The starting design is a 64-residue minibinder that, as modelled, has no definite seat on its target, a Csu type fimbrial protein from Collimonas (the sequence may cover just one domain). Every structure and every change in binding described here comes from computation, and none is measured in the lab.

The target: MKYTPGYLSNAGVMAFATVAATALAASDKAAVKASVAANCTIVVVGELNFGALDQSSNESTATGSVFYWCTKGTPYTITLDNGENYDAGSAKRQMKQLGGPGLLPYQLSIDKESGIGNGLPVNARAVLSGTIFGHDIRSSVAADYVDNVTVTIEP

The starting binder: DENYVEFEFEYTNEDGTETKRLTMRIPIDKPDGEITEEEMREYEREARRKMRNVVRMLREEERQ

Modelled complex:
Amino acid sequence: MKYTPGYLSNAGVMAFATVAATALAASDKAAVKASVAANCTIVVVGELNFGALDQSSNESTATGSVFYWCTKGTPYTITLDNGENYDAGSAKRQMKQLGGPGLLPYQLSIDKESGIGNGLPVNARAVLSGTIFGHDIRSSVAADYVDNVTVTIEP
Amino acid sequence: DENYVEFEFEYTNEDGTETKRLTMRIPIDKPDGEITEEEMREYEREARRKMRNVVRMLREEERQ
Repeated sequence: MKYTPGYLSNAGVMAFATVAATALAASDKAAVKASVAANCTIVVVGELNFGALDQSSNESTATGSVFYWCTKGTPYTITLDNGENYDAGSAKRQMKQLGGPGLLPYQLSIDKESGIGNGLPVNARAVLSGTIFGHDIRSSVAADYVDNVTVTIEP
Repeated sequence: DENYVEFEFEYTNEDGTETKRLTMRIPIDKPDGEITEEEMREYEREARRKMRNVVRMLREEERQ
């Protein structure tokens, strides 16, 4: 997404005015127009890192933040894709073992799915929360696991 | 519509116990052009300015 420069301070309104001039004066109105496009921009994405997983735990949790802005007054939605290793059969996101075939299911949610833009500067935050359940931790091979999830914010 | 320069920052909380990697993308209007040193410094200044706001937001959250 690219920035579209522009400011909408007022959509120009043309008013008809009748001027009767007996003193050789003349007046009329000139339109002054500008527009501001509705736009959203993600500025910073913080990673979501579970760290070392504890096989004795019932679950592991982690958070990651997305910092963004949308033009003032602009309603927007936030969506997440299913990641790069989604399993349609179980309907679960998965992390994939680096350098191997292992998969590690996890859950991911976001604290908001919509909002209204407050304008610049960066002034909005969305929090992703991740969970790995203990039985999945215990079923996994020892390795590093990664996934990539795309966050989209649309006006 | 997606040419950008990417900056990675490490954020460490106030007591030094946690470090998080933050990735920032600054859009650019040069799909095929070379980025000059002056342009890169300008992008870096913009990135650092925006990061100050992000850091403030993170600090406020840590204070609960």

Each round makes a few replacements in the parent sequence, meaning the best design so far, and is compared with it.

What happens with R21->K in the binder's second strand and L58->Y and E61->Y in its helix? The trio is predicted to bind worse than the start. Neither version settles into a reliable position, so there are no contacts to explain the difference, and the start remains the parent sequence.

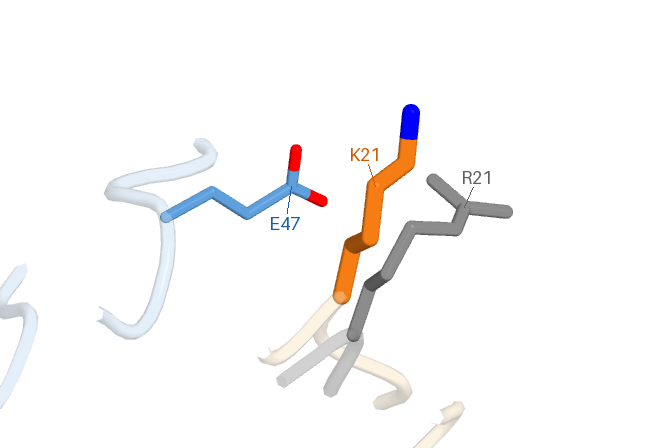
R21->K with target E47; in the close-ups, old side chains are gray, new ones orange and target residues blue. Dashes in these pictures mark polar contacts in a single prediction; a bond that most other predictions lack is treated as absent in the text.

How about L22->F in the second strand, with N53->I in the helix? This pair comes out ahead in the prediction and becomes the parent sequence. The binder now has a defined place, with F22 lying against target V44, V45, G46 and F67. Glycine has no side chain, so G46 plausibly leaves room for a broad ring among those hydrophobic neighbors. I53 makes no consistent contact, which points toward F22, though the two are not tested apart.

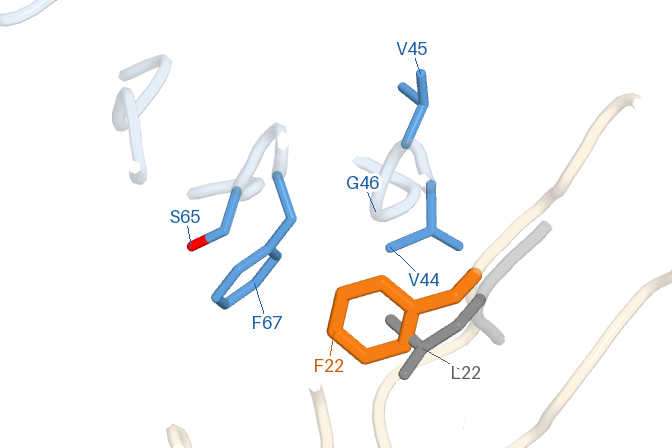
L22->F with target V44, V45, G46, S65 and F67.

What do two serines do, K20->S in the strand and E61->S in the helix? They are expected to help, and both are carried forward. K20 only grazes target T63, and S20 has no regular partner. E61 rests against target R125 and forms a salt bridge with it, whereas S61 makes a hydrogen bond to it. Exposed salt bridges often contribute little because water competes for both charges, but these contacts do not show why the pair gains.

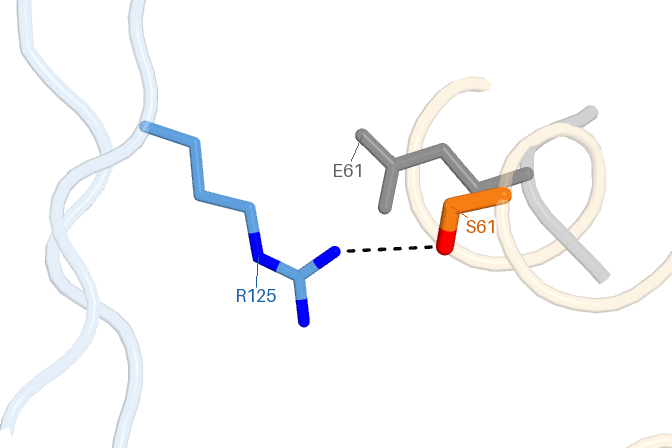
E61->S with target R125.

Next, what about R21->D in the strand and M51->V in the helix? The variant scores far below the parent in the prediction and has no dependable placement. In the parent, R21 lies against target E47 and shares a backbone hydrogen bond with it, while M51 just brushes target V44. Aspartate would put a negative charge beside E47 and is a poor strand former, either of which could contribute.

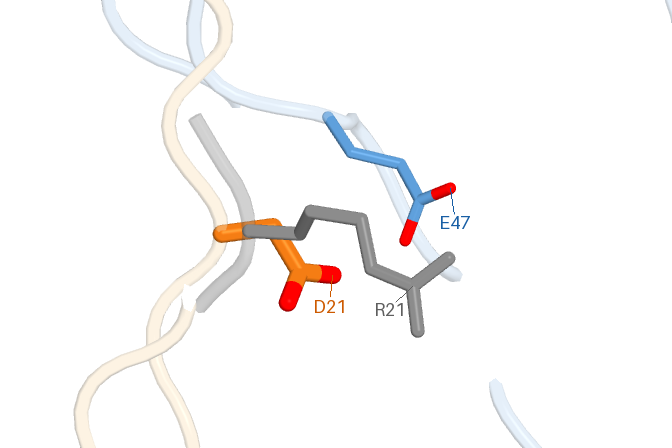
R21->D with target E47, the variant laid onto the parent's pose.

Where do M24->V in the strand, D32->V in a loop and S61->D in the helix lead? Together they are computed to be unfavorable. M24 covers target V43 and V44, but the shorter valine reaches only V44, and binder F22 loses touch with target V45. D61 turns the hydrogen bond with target R125 into a salt bridge, and position 32 has no lasting contact either way. The added charge pair apparently cannot make up for the thinner hydrophobic cover.

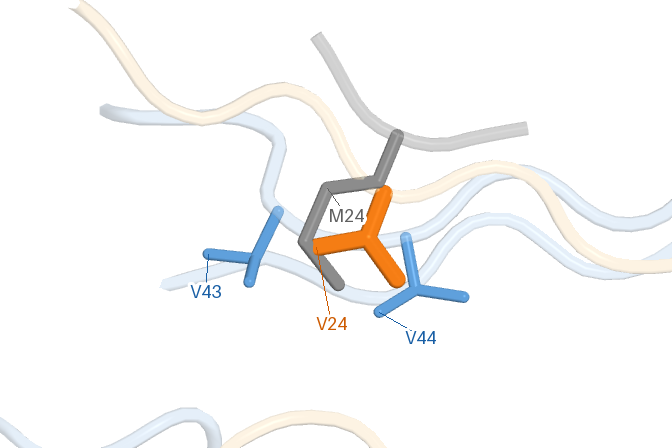
M24->V with target V43 and V44.

What if the helix takes M51->R and L58->Y? Predicted binding is much worse, and the binder no longer docks in a definite way. The parent's L58 sits against target F67, and M51 skims V44. Tyrosine may be too bulky for the leucine's spot, while arginine would bring a charge to the edge of a hydrophobic patch.

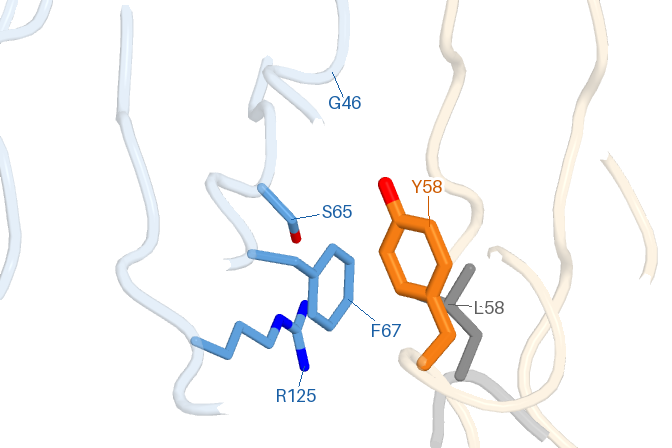
L58->Y with target G46, S65, F67 and R125.

And T23->R in the strand, with L58->A in the helix? These are expected to hurt badly, and the placement becomes uncertain. T23 holds target V45 through a backbone hydrogen bond, which arginine could in principle also make. Alanine, however, has little with which to replace the leucine's contact with target F67, making it the likelier cause.

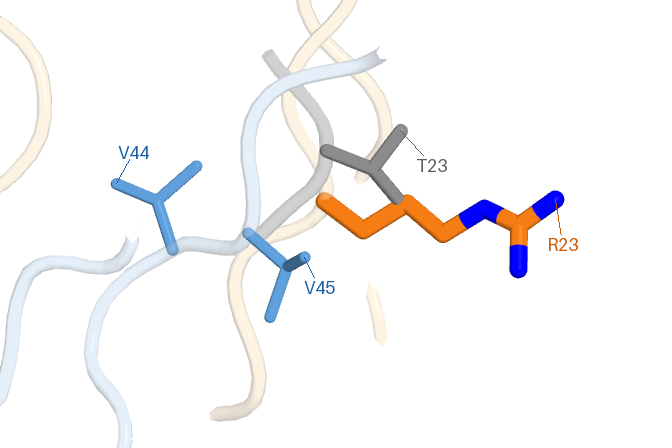
T23->R with target V44 and V45.

How does the binder respond to T23->F and M24->S in the strand, plus M51->F in the helix? It comes out behind in the prediction, although it stays docked. F23 keeps the backbone bond to target V45 and leans on E47, and F51 makes fuller contact with target V44. S24 trades methionine's packing against V43 and V44 for a hydrogen bond to the V43 backbone, and binder F22 again loses V45. Both variants that shorten M24 fall behind, suggesting that its hydrophobic reach matters.

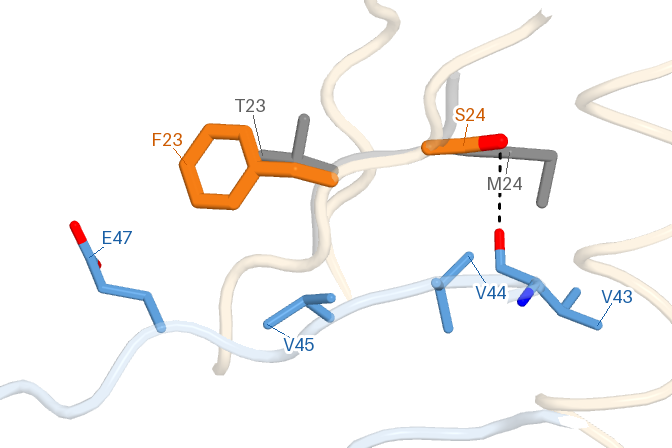
T23->F and M24->S with target V43, V44, V45 and E47.

What comes of V54->L and L58->V, a turn apart on the helix? The swap is computed to be strongly unfavorable, leaving no clear binding position. In the parent, V54 touches target V44 and F67, and L58 also meets F67. The overall composition is unchanged, so shape is the probable issue: leucine may crowd one spot while valine underfills the other.

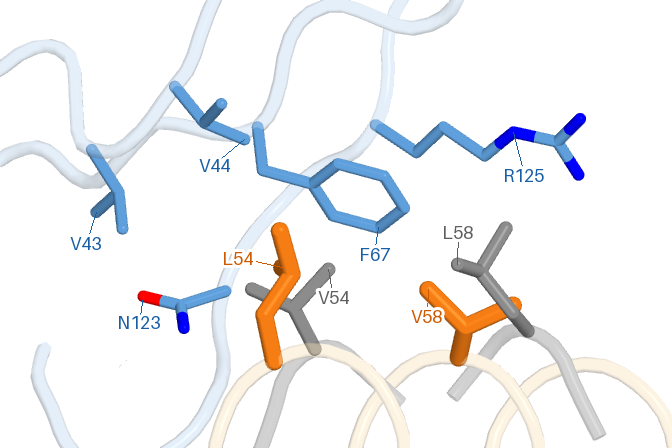
V54->L and L58->V with target V43, V44, F67, N123 and R125.

What is the effect of R21->N and F22->Q, side by side in the strand? The pair is predicted to bind far worse, and the model cannot place it with confidence. Asparagine is unlikely to match the way R21 lies along target E47. Glutamine puts a polar amide where the F22 ring covers target V44, V45, G46 and F67, a surface with little to offer it.

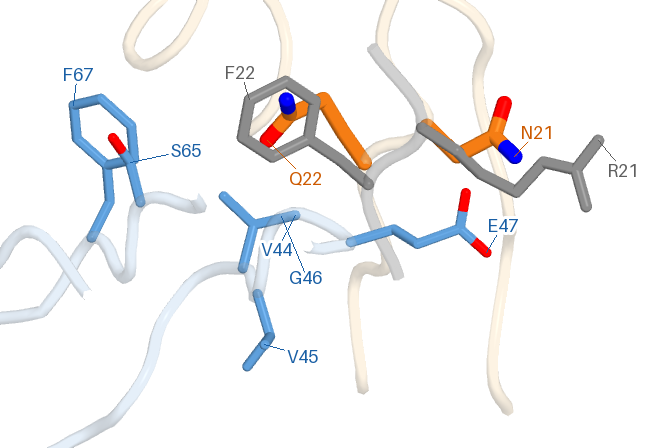
F22->Q and R21->N with target V44, V45, G46, E47, S65 and F67, the variant laid onto the parent's pose.

How do F22->Y in the strand and M57->R in the helix fare? They score below the parent in the prediction. Y22 keeps target V44, G46 and F67 but loses V45. R57 retains methionine's contacts with target F67 and N123 and adds hydrogen bonds to the backbone of V122 and N123, while binder I53 gains V122. The contacts alone do not explain the drop, though the cost of shielding new polar groups from water might.

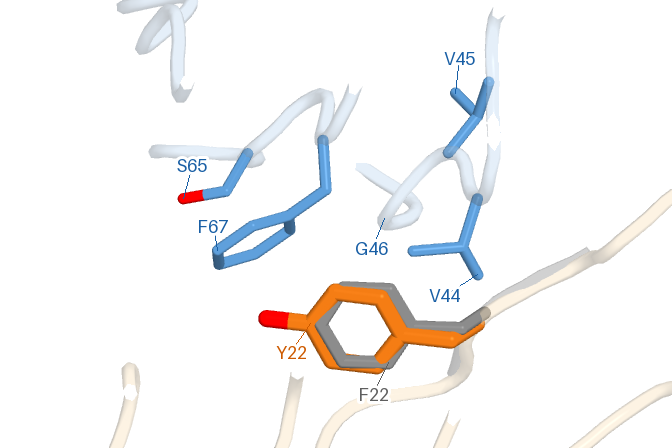
F22->Y with target V44, V45, G46, S65 and F67.

What about M57->H and L58->V, neighbors on the helix? The design falls far behind in the prediction and has no settled position. Both original residues press on target F67, with M57 also reaching N123. Histidine is stiffer and more polar than methionine, and valine is shorter than leucine and less suited to a helix, so both could loosen the fit around F67.

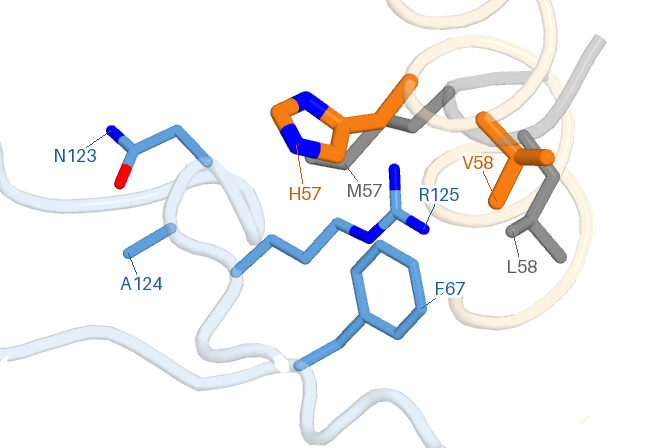
M57->H and L58->V with target F67, N123, A124 and R125.

What happens when the helix carries M51->H and V54->E? The computed effect is a large loss, with no reliable docking. M51 has only a glancing contact with target V44, but V54 nestles against both V44 and F67. A glutamate there would face two hydrophobic side chains that cannot offset its charge, which seems the larger problem.

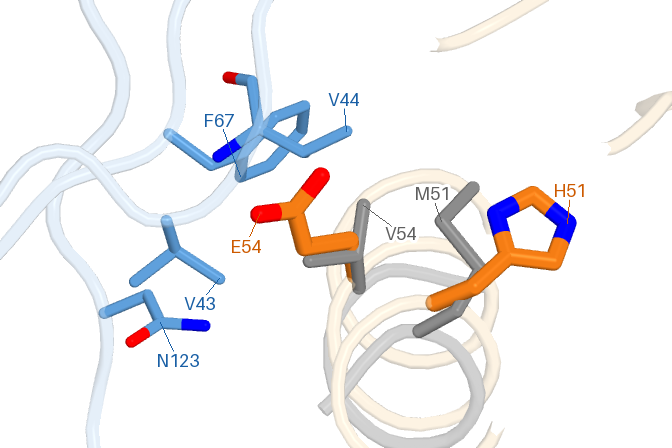
V54->E and M51->H with target V43, V44, F67 and N123, the variant laid onto the parent's pose.

What do N3->Y and D32->V, both in loops, do alongside K50->I in the helix? They are predicted to bind better, and all three enter the parent sequence. Neither loop position holds a contact before or after. I50 meets target V43 as lysine does, but with a wholly hydrophobic side chain that should suit valine. Elsewhere, binder F9 gains target V44, I53 gains P121, and R25 forms a backbone hydrogen bond with V43, although M24 lets go of V43. The longer strand pairing may underlie the gain, but no single replacement can be credited.

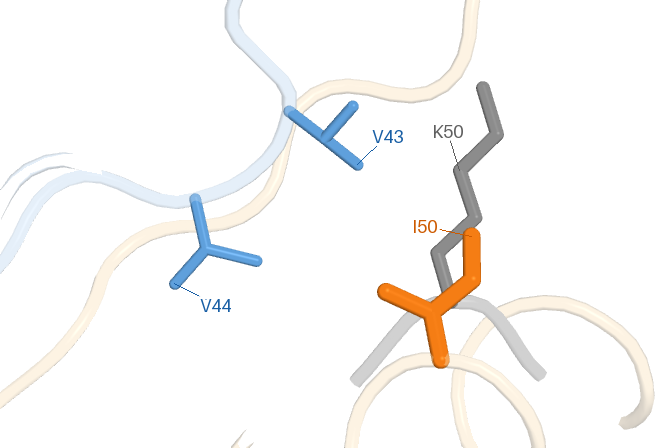
K50->I with target V43 and V44.

How does this parent take T23->S in the strand, with M57->E and S61->E in the helix? The set is expected to hurt considerably, though the binder stays docked. S23 keeps the backbone bond to target V45, and E61 replaces serine's hydrogen bond to R125 with a salt bridge. E57 touches and hydrogen-bonds to target N123 but gives up methionine's contacts with F67 and A124. Binder F9 also loses V44, and R25 and I50 both lose V43. The polar gains seem poor compensation for the lost packing and strand pairing.

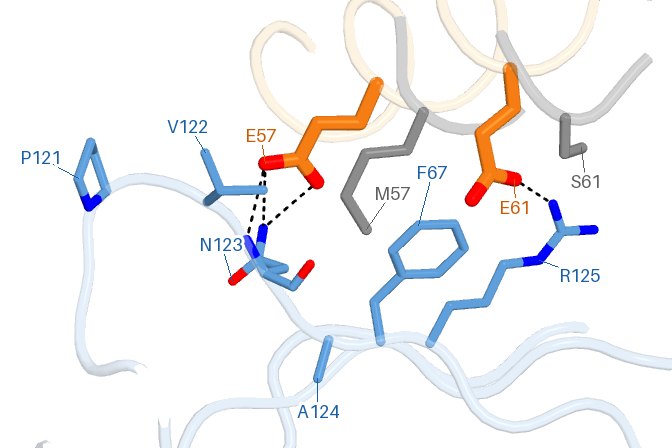
M57->E and S61->E with target F67, P121, V122, N123, A124 and R125.

What follows from M24->Y in the strand and M57->A in the helix? The result scores well below the parent in the prediction, with its position unresolved. Alanine is too short to span target F67, N123 and A124 as M57 does, and a rigid tyrosine may not fit where the flexible M24 meets target V44.

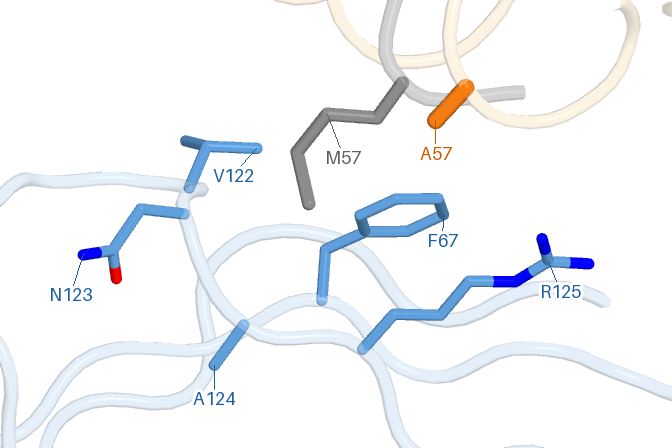
M57->A with target F67, V122, N123, A124 and R125.

What if F22->Y in the strand is paired with V54->A in the helix? Predicted binding is far worse, and no clear pose emerges. The parent's F22 and V54 both contact target V44 and F67, with F22 also covering G46. An earlier variant stays docked with Y22, which casts suspicion on the gap left by alanine, although the two backgrounds differ.

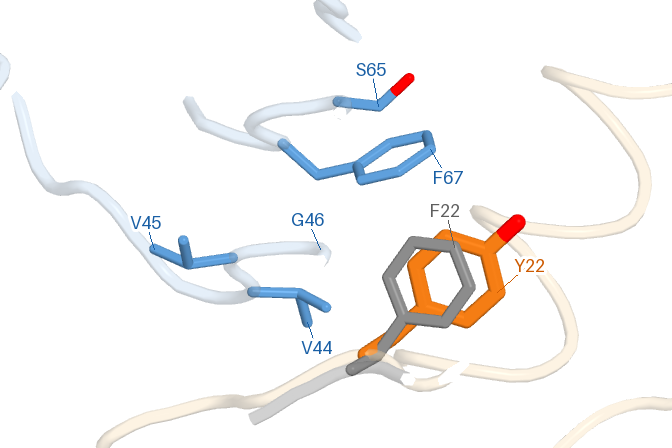
F22->Y with target V44, V45, G46, S65 and F67, the variant laid onto the parent's pose.

And what of F22->K and T23->I in the strand, with S61->D in the helix? The combination is computed to be highly unfavorable and cannot be placed reliably. Isoleucine could still make T23's backbone bond to target V45, and aspartate has already been seen to take over from serine at R125. Lysine is the likeliest cause, since it puts a charge where the ring covers target V44, G46 and F67.

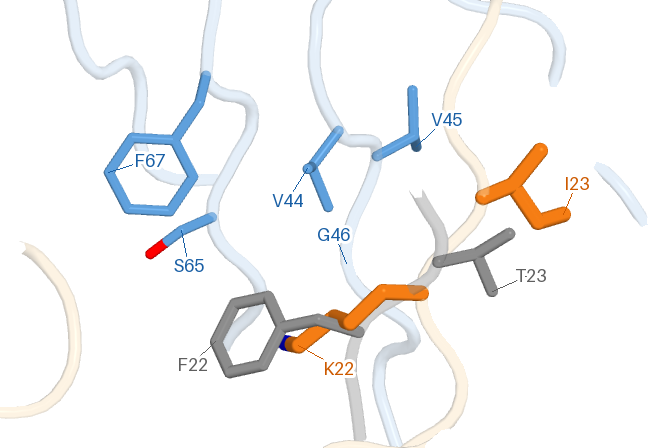
F22->K and T23->I with target V44, V45, G46, S65 and F67.

The best design overall carries N3->Y, K20->S, L22->F, D32->V, K50->I, N53->I and E61->S. It is predicted to bind far better than the start, with a confidently modelled interface.

Its sequence: DEYYVEFEFEYTNEDGTETSRFTMRIPIDKPVGEITEEEMREYEREARRIMRIVVRMLRESERQ

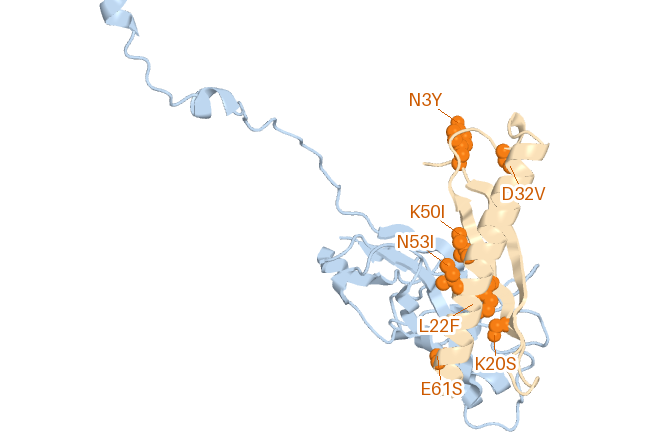
The whole final complex, with the target pale blue, the binder pale orange and side chains that differ from the start as orange spheres.

For this target, the predictions favor a binder that pairs with one of its strands and covers the hydrophobic patch alongside. Binder R21, T23 and R25 make backbone hydrogen bonds to target E47, V45 and V43. Position 21 does best as arginine, and position 23 keeps its bond with more than one side chain, though nothing tried beats threonine. Position 22 favors phenylalanine over target V44, G46 and F67, while F9 and the long, flexible M24 add hydrophobic cover on V44.

On the helix, the favored side chains are hydrophobic and closely sized: isoleucine at 50 for target V43, isoleucine at 53 for P121 and V122, valine at 54 for V44 and F67, methionine at 57 for F67, N123 and A124, and leucine at 58 for F67. A small, neutral serine at 61 is enough to engage target R125.

Since the replacements always come in groups, the warnings are inferences. The predictions argue against polar or charged side chains at 22, 54 and 57, against shortening 24, and against reshaping 54 or 58. They also give no reason to trade hydrophobic packing around target V44 and F67 for extra hydrogen bonds or a salt bridge.